# Substitutions in an antibody Fv directed at a Malacoplasma 4Fe-4S dicluster domain protein

Target sequence: MKTEERLLAVTDQNKCEGCKMCINVCPTNSIRIVNNKSIIDDTCIACGACVNICPKEAIDLKMVITKIDE

Starting Fv, each chain numbered sequentially: VH: EVQLVESGGGLVQPGGSLRLSCATSGYTYEYYNLHWMRQAPGKGLEWVAGITYADSYASYADSVKGRFTISVDKSKNTLYLQMNSLRAEDTAVYYCARYNYGRRSRKGLRKMVWGQGTLVTVSS VL: DIQMTQSPSSLSASVGDRVTITCRASQDIYDNLNWYQQKPGKAPKLLIYYASTLQSGVPSRFSGSGSGTDYTLTISSLQPEDFATYYCQQAVRYLWTFGAGTKVEIK

This is the structural model for those sequences.
Amino acid sequence: MKTEERLLAVTDQNKCEGCKMCINVCPTNSIRIVNNKSIIDDTCIACGACVNICPKEAIDLKMVITKIDE
Amino acid sequence: EVQLVESGGGLVQPGGSLRLSCATSGYTYEYYNLHWMRQAPGKGLEWVAGITYADSYASYADSVKGRFTISVDKSKNTLYLQMNSLRAEDTAVYYCARYNYGRRSRKGLRKMVWGQGTLVTVSS
Amino acid sequence: DIQMTQSPSSLSASVGDRVTITCRASQDIYDNLNWYQQKPGKAPKLLIYYASTLQSGVPSRFSGSGSGTDYTLTISSLQPEDFATYYCQQAVRYLWTFGAGTKVEIK
């Protein structure tokens, strides 16, 4: 199994209040609501649209380790 | 300070190819997206293509899709636009730009930085 | 695509006048609206981002307002150096679009 470092949007679960505004701006439909919080999956392209729109400033771009199919 | 310098513009015949370069300078920790815009003589601004710096994810305007390729060489800090199958309507000044996407409360140095532009003329 | 409709296409005004330029998006852009000034032969200059935030170094006579689909650039007291073409641009999505521009001419 191979891994890579990727820049992805990540939601701070303590700050997010589930307003869903970020879903409306995601060009790759990478965001869903789970337990009234946004979760971004690894189809994110790190465009920053959700970071800009979040009224609670709950989303940042962070380097994460993801798995590559083998 | 971040600076963007375009090069590679010139005169080319319809159906020809041209590669634009955008040299970026200045060190930064900030993650950002890179873009090409263009402006035909006497016309407004048009977005052409964008690329995420981190993942090199490219997007294109419908008018150039399939003909233009945006890319970045991270080792050279250089943004490229490969233009193939050029048409007269591609005649424009081409600008590269860097967009700093941060939180609205963040005090950024400059949200958007444009290059000076390079002229591409497609004419028989 | 998000279409940006900018009006008027041109206007003439005197030094000291209040100038208002409008921009309408085809859908909500959540304040992700930039305003640019462009003088002949020059690259565009960012004036305002996020609908109302003034870029550093831009005179305070420039202001932006609006929300949803309707946005406005205001020049409170037009100066001779303000004759230029002004563009709005949405940045809500990765695929950016610009308004057609407003040419401001000084009488």

Every structure and binding outcome described here was computed rather than measured.

## 1. Heavy Y57M/S105D and light Y30L

Heavy Y57 lay against target T28 and I45, heavy S105 hydrogen-bonded to target E57, and light Y30 touched target M21, N24 and I53. Modeled together, the three substitutions appeared to impair binding. No reliable pose emerged. Losing two aromatic rings and placing an acid beside target E57 could each have contributed.

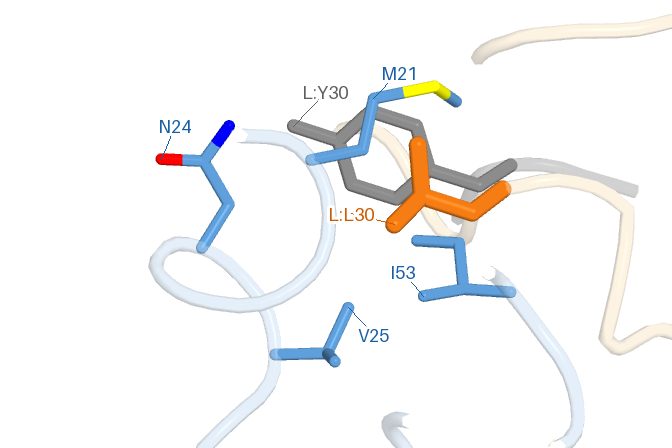
Light Y30L, overlaid on the parent's pose near target M21, N24, V25 and I53, with the old side chain gray, the new orange and target residues blue. Here and below, any dashes link polar atoms that lie close in one sampled model; the discussion ignores those that don't recur across predictions.

## 2. Heavy Y31N

Heavy Y31, in CDR-H1, rested on target L7. Predicted binding strength for Y31N seemed lower than for the parent sequence. The variant could not be placed with confidence, perhaps because asparagine was too short to reach this surface.

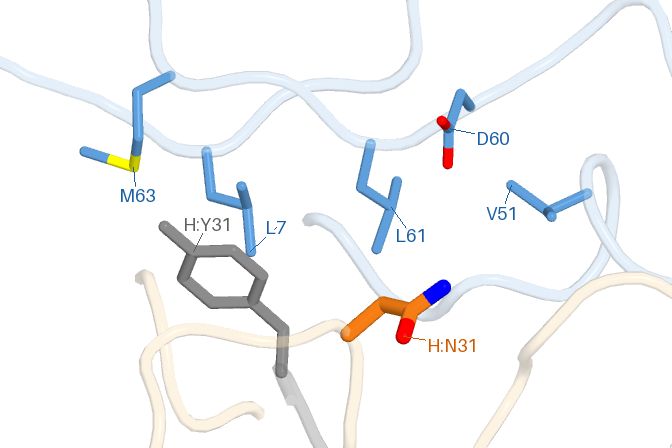
Heavy Y31N near target L7, D60 and L61.

## 3. Heavy Y31R/D55Y/Y99W

Heavy Y31 touched target L7, D55 formed a salt bridge with target R6, and Y99 grazed target N52. Following Y31R/D55Y/Y99W, the Fv was predicted to bind about as strongly as before, and the parent was retained. R31 and Y55 hydrogen-bonded to the backbones of target L61 and L7, respectively, while W99 remained marginal. These gains may have offset the lost salt bridge.

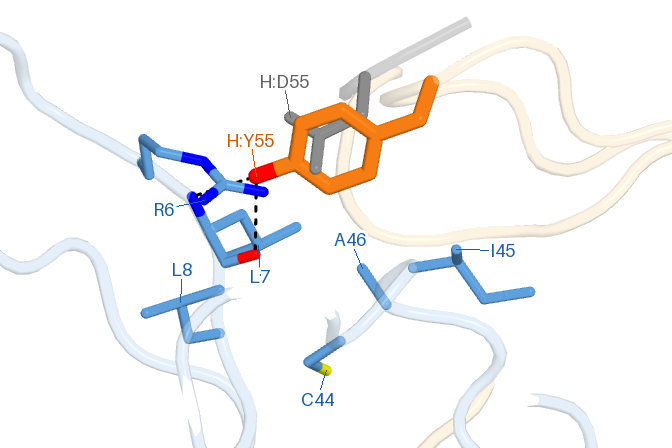
Heavy D55Y near target R6, L7, I45 and A46.

## 4. Heavy N33F/S105Y and light Y94T

Heavy N33 hydrogen-bonded to the backbone of target C47, light Y94 lay against that cysteine, and heavy S105 bonded to target E57. In the model, the variant engaged the target less strongly than the parent did. Its pose was uncertain. Bulky rings replacing two small polar residues plausibly disturbed the fit.

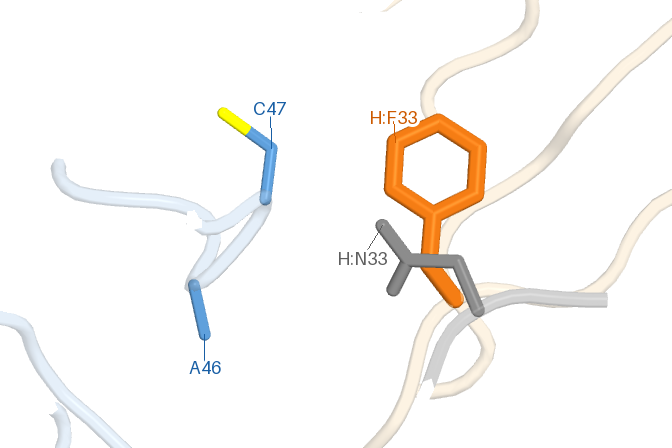
Heavy N33F near target A46 and C47.

## 5. Heavy Y57R and light V92F

Heavy Y57 covered target T28 and I45, and light V92 met target V25. In a word, the prediction for this pair was worse. No dependable pose was found. Arginine may have suited the nonpolar patch poorly, or phenylalanine may have been too large.

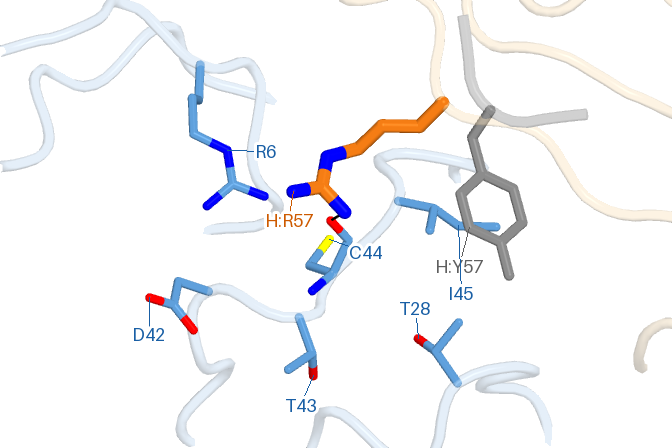
Heavy Y57R near target R6, T28 and I45.

## 6. Light V92D

Light V92, in CDR-L3, made a hydrophobic contact with V25 on a target helix. There was reason to expect that V92D weakened binding. The complex was not confidently modeled, probably because burying a carboxylate against valine costs hydration without supplying a partner.

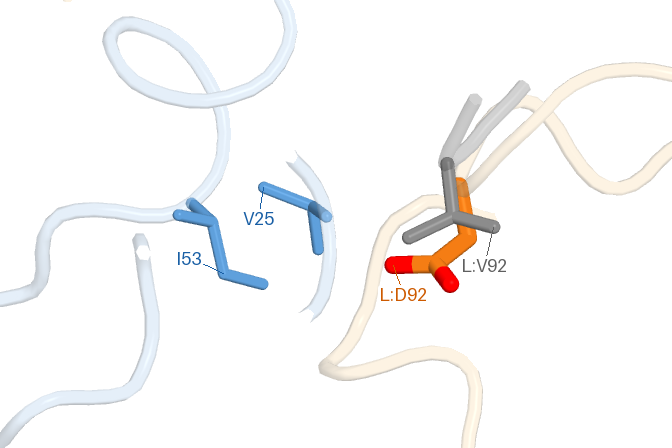
Light V92D near target V25 and I53.

## 7. Heavy Y101Q/R103Y/S105T

In CDR-H3, Y101 touched target C47, G48 and L61, R103 paired with target D60, and S105 bonded to target E57. When modeled, Y101Q/R103Y/S105T appeared to impair binding. No credible pose remained, and the loss of either the ring at 101 or the salt bridge could have been responsible.

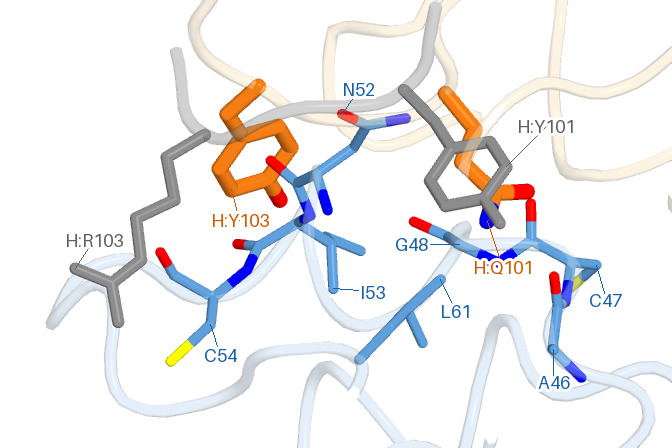
Heavy Y101Q and R103Y, overlaid on the parent's pose near target A46, C47, G48 and L61.

## 8. Light Y50T

Light Y50, in CDR-L2, hydrogen-bonded to the backbone of target N52. Computed binding strength for Y50T seemed lower than for the parent. Its placement was unresolved; threonine presumably could not extend its hydroxyl as far. The starting sequence remained the parent.

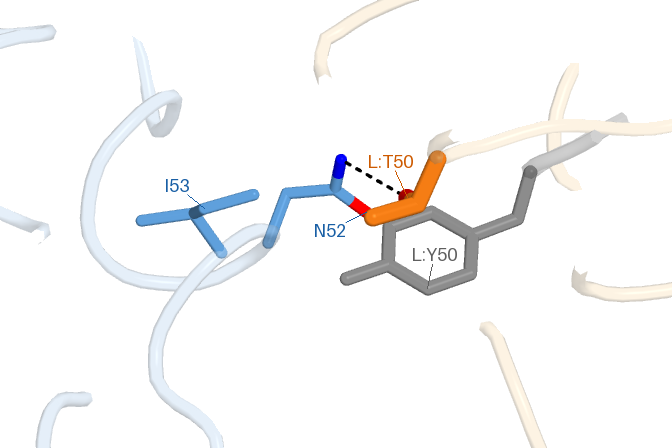
Light Y50T near target N52 and I53.

## 9. Heavy Y101F and light L95D

Heavy Y101 hydrogen-bonded to the backbone of target A46 and touched target C47, G48 and L61; light L95 made no persistent contact. Following both substitutions, the Fv was predicted to bind far more strongly, and it became the parent sequence.

F101 gave up the hydrogen bond but added target V51, while D95 made no lasting contact. Heavy T52 and G102 gained hydrogen bonds to target I45 and N52, respectively. A purely nonpolar ring may have settled better into this patch, although an indirect effect of D95 could not be excluded.

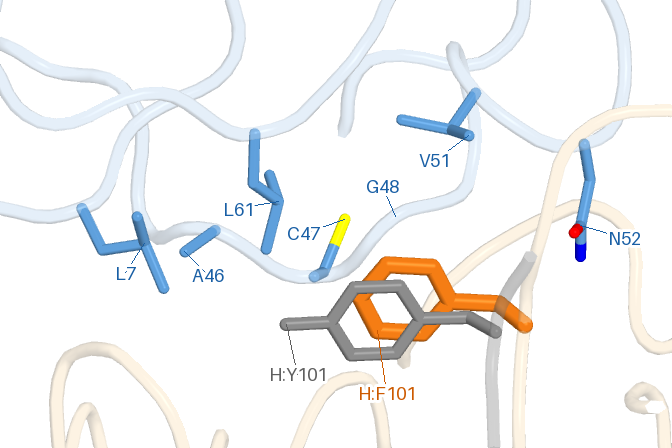
Heavy Y101F near target A46, C47, G48, V51 and L61.

## 10. Light Y94R

Light Y94 now lay against target I45 and C47. The Y94R variant was computed to engage the target far less strongly than the parent did. It had no trustworthy pose, suggesting that this nonpolar loop surface needed a broad ring.

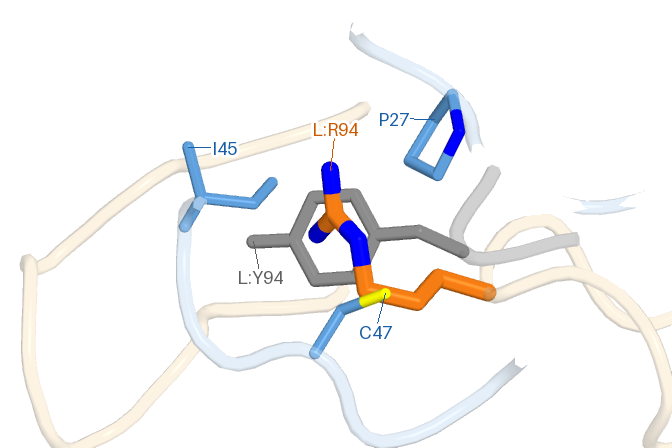
Light Y94R near target P27, I45 and C47.

## 11. Heavy D55Y/R103Y

Heavy D55 and R103 formed salt bridges with target R6 and D60, respectively. The predicted result of D55Y/R103Y was, in a word, worse. Y55 spread over target R6, L7, I45 and A46, and Y103 over target V51, E57 and D60. The added packing apparently did not compensate for losing both ion pairs.

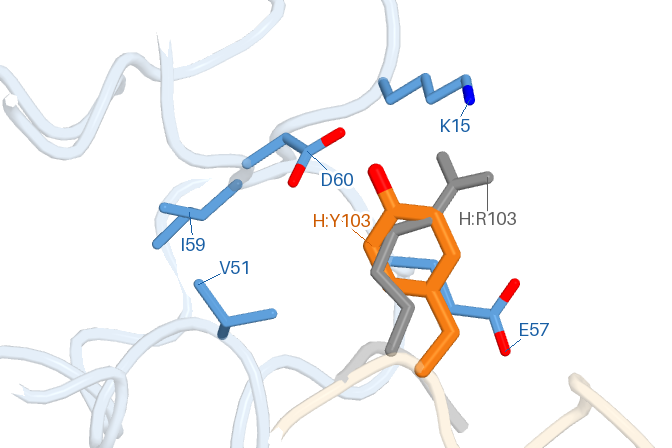
Heavy R103Y near target V51, E57 and D60.

## 12. Heavy F101Y/R104I/S105A

Heavy F101 contacted target C47, G48, V51 and L61. R104 hydrogen-bonded to target I53 and E57, and S105 also held target E57. There was reason to expect much weaker binding from F101Y/R104I/S105A. I104 and A105 lost stable contact, and Y101 no longer touched target V51. Release of the loop's polar anchors was a likely cause, though the restored hydroxyl may have shared the blame.

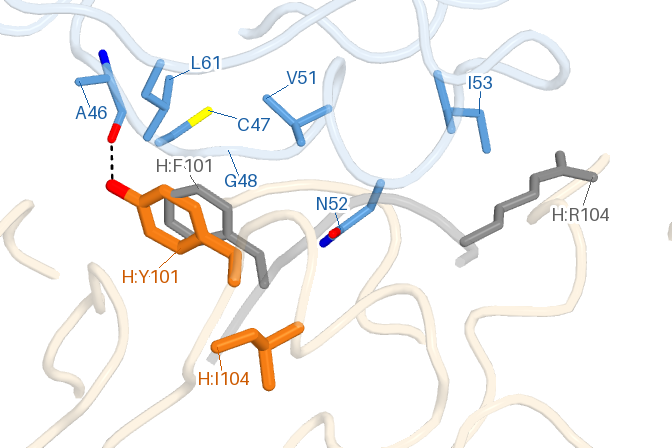
Heavy F101Y and R104I near target C47, V51, N52 and I53.

## 13. Heavy Y57F/G102R/R103T

Heavy Y57 touched target I45, the G102 backbone bonded to target N52, and R103 contacted target E57 and D60. In the model, Y57F/G102R/R103T appeared to impair binding severely. F57 kept its contact, and R102 bonded to the backbones of target V51, N52 and C54. However, T103 disengaged and R104 lost its hydrogen bonds, so the new bonds may have come at the cost of displacing the loop.

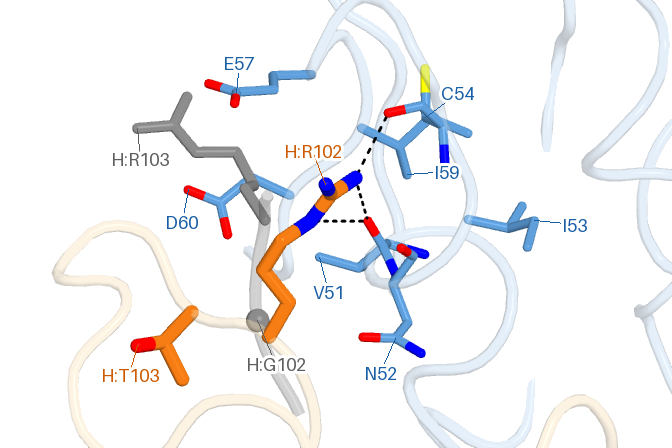
Heavy G102R and R103T near target V51, N52, C54, E57 and D60.

## 14. Heavy T52Q

Heavy T52, in CDR-H2, hydrogen-bonded to the backbone of target I45 and nestled against target I45, A46 and C47. Predicted binding strength for T52Q seemed far below the parent's. No convincing pose was obtained; glutamine was probably too long for so close an approach.

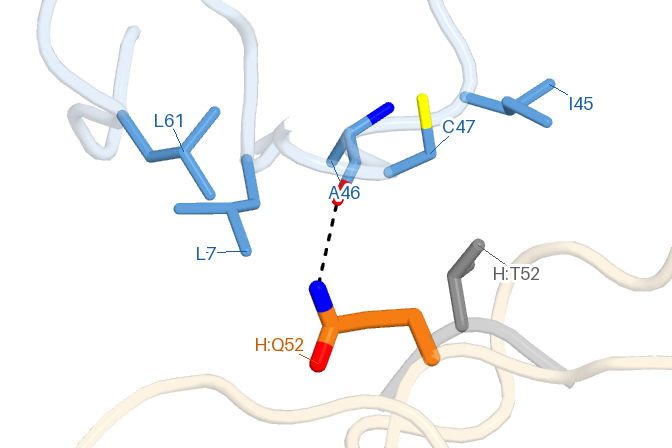
Heavy T52Q near target I45, A46 and C47.

## 15. Heavy T52Y

The same threonine, seated against target I45 to C47, was next replaced by tyrosine. Following T52Y, the Fv was predicted to bind much more weakly. The pose was again uncertain. With both larger residues faring badly, limited space seemed the likeliest explanation.

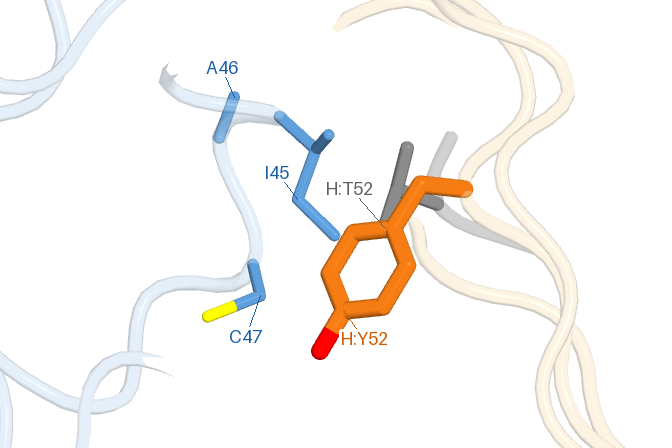
Heavy T52Y near target I45, A46 and C47.

## 16. Heavy Y31R

In the current parent, heavy Y31 rested on target L61. The Y31R variant was predicted to engage the target more strongly and was carried forward. R31 kept that contact, hydrogen-bonded to the same residue's backbone and formed a salt bridge with target D60. Its length and charge evidently suited this strand, a benefit that the accompanying substitutions or different background may have obscured in step 3.

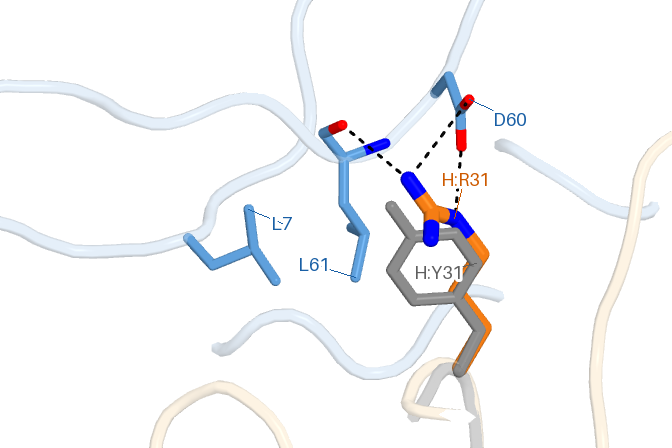
Heavy Y31R near target L7, D60 and L61.

## 17. Heavy R31E/N33D and light Y30Q

Heavy R31 paired with target D60, heavy N33 bonded to target C47, and light Y30 contacted target M21, N24, V25 and I53. Put briefly, the prediction for this variant was far worse. No reliable pose emerged. Repulsion between E31 and target D60 was one plausible cause, alongside the second new acid and the lost ring.

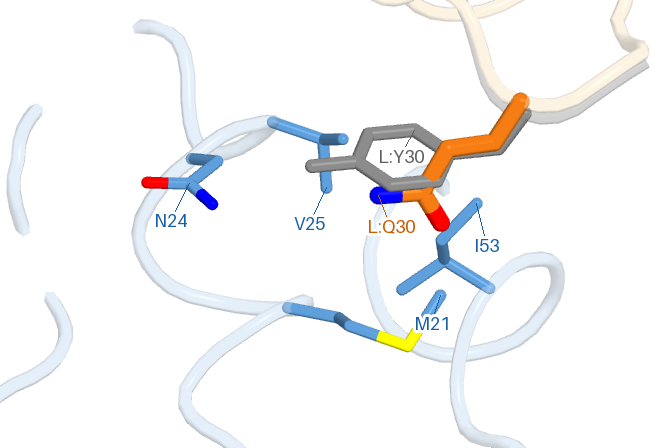
Light Y30Q, overlaid on the parent's pose near target M21, N24, V25 and I53.

## 18. Heavy R103W and light N32F/W96T

Heavy R103 touched target E57 and lay near the like-charged target K15. Light N32 only brushed target I53, and light W96 had no stable contact. There was reason to expect stronger binding from the three substitutions, and they were kept.

W103 lay across target E57 and D60 and hydrogen-bonded to the backbone of target I59. F32 covered target N52 and I53, while T96 made no lasting contact. With heavy R31 now pairing with target D60, the charge at 103 may have become dispensable, unlike in step 11. The individual contributions were not separated.

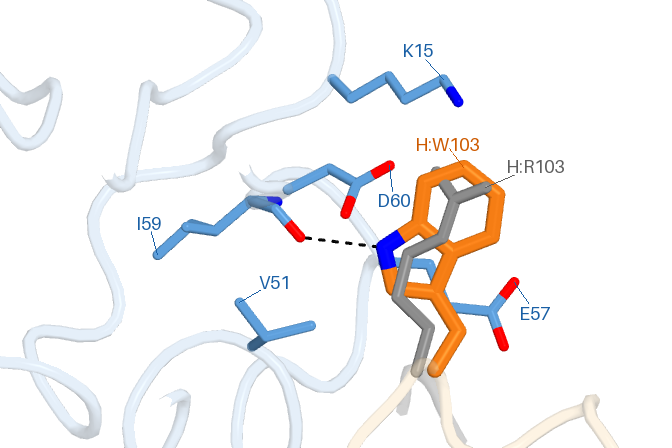
Heavy R103W near target K15, E57, I59 and D60.

## The final design and the target's preferences

The best design carried heavy Y31R/Y101F/R103W and light N32F/L95D/W96T. Its interface was confidently modeled, and its predicted binding far exceeded that of the starting Fv.

Final sequence: VH: EVQLVESGGGLVQPGGSLRLSCATSGYTYERYNLHWMRQAPGKGLEWVAGITYADSYASYADSVKGRFTISVDKSKNTLYLQMNSLRAEDTAVYYCARYNFGWRSRKGLRKMVWGQGTLVTVSS VL: DIQMTQSPSSLSASVGDRVTITCRASQDIYDFLNWYQQKPGKAPKLLIYYASTLQSGVPSRFSGSGSGTDYTLTISSLQPEDFATYYCQQAVRYDTTFGAGTKVEIK

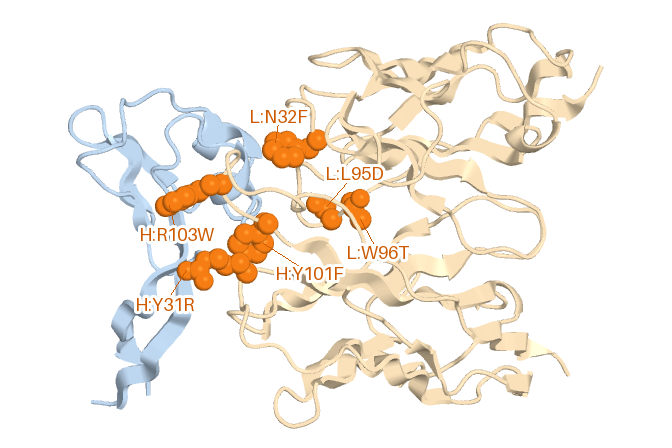
The final complex, with the target pale blue, the Fv pale orange and the substituted side chains as orange spheres.

The predictions favored a close, largely nonpolar fit around target I45 to V51, supplied by a small threonine at heavy 52 and aromatic rings at heavy 101 and light 94. At the target helices, they favored valine at light 92 and tyrosine at light 50. Around target E57 to L61, they favored a long cation at heavy 31.

Other preferences rested on combined substitutions: phenylalanine over tyrosine at heavy 101, tryptophan at heavy 103 alongside heavy R31, rings at heavy 57 and light 30 and 32, and the hydrogen bonds of heavy N33, R104 and S105. The predictions argued against enlarging heavy 52, shortening heavy 31 or light 50, introducing charge at light 92 or 94, and placing acids opposite target E57 or D60.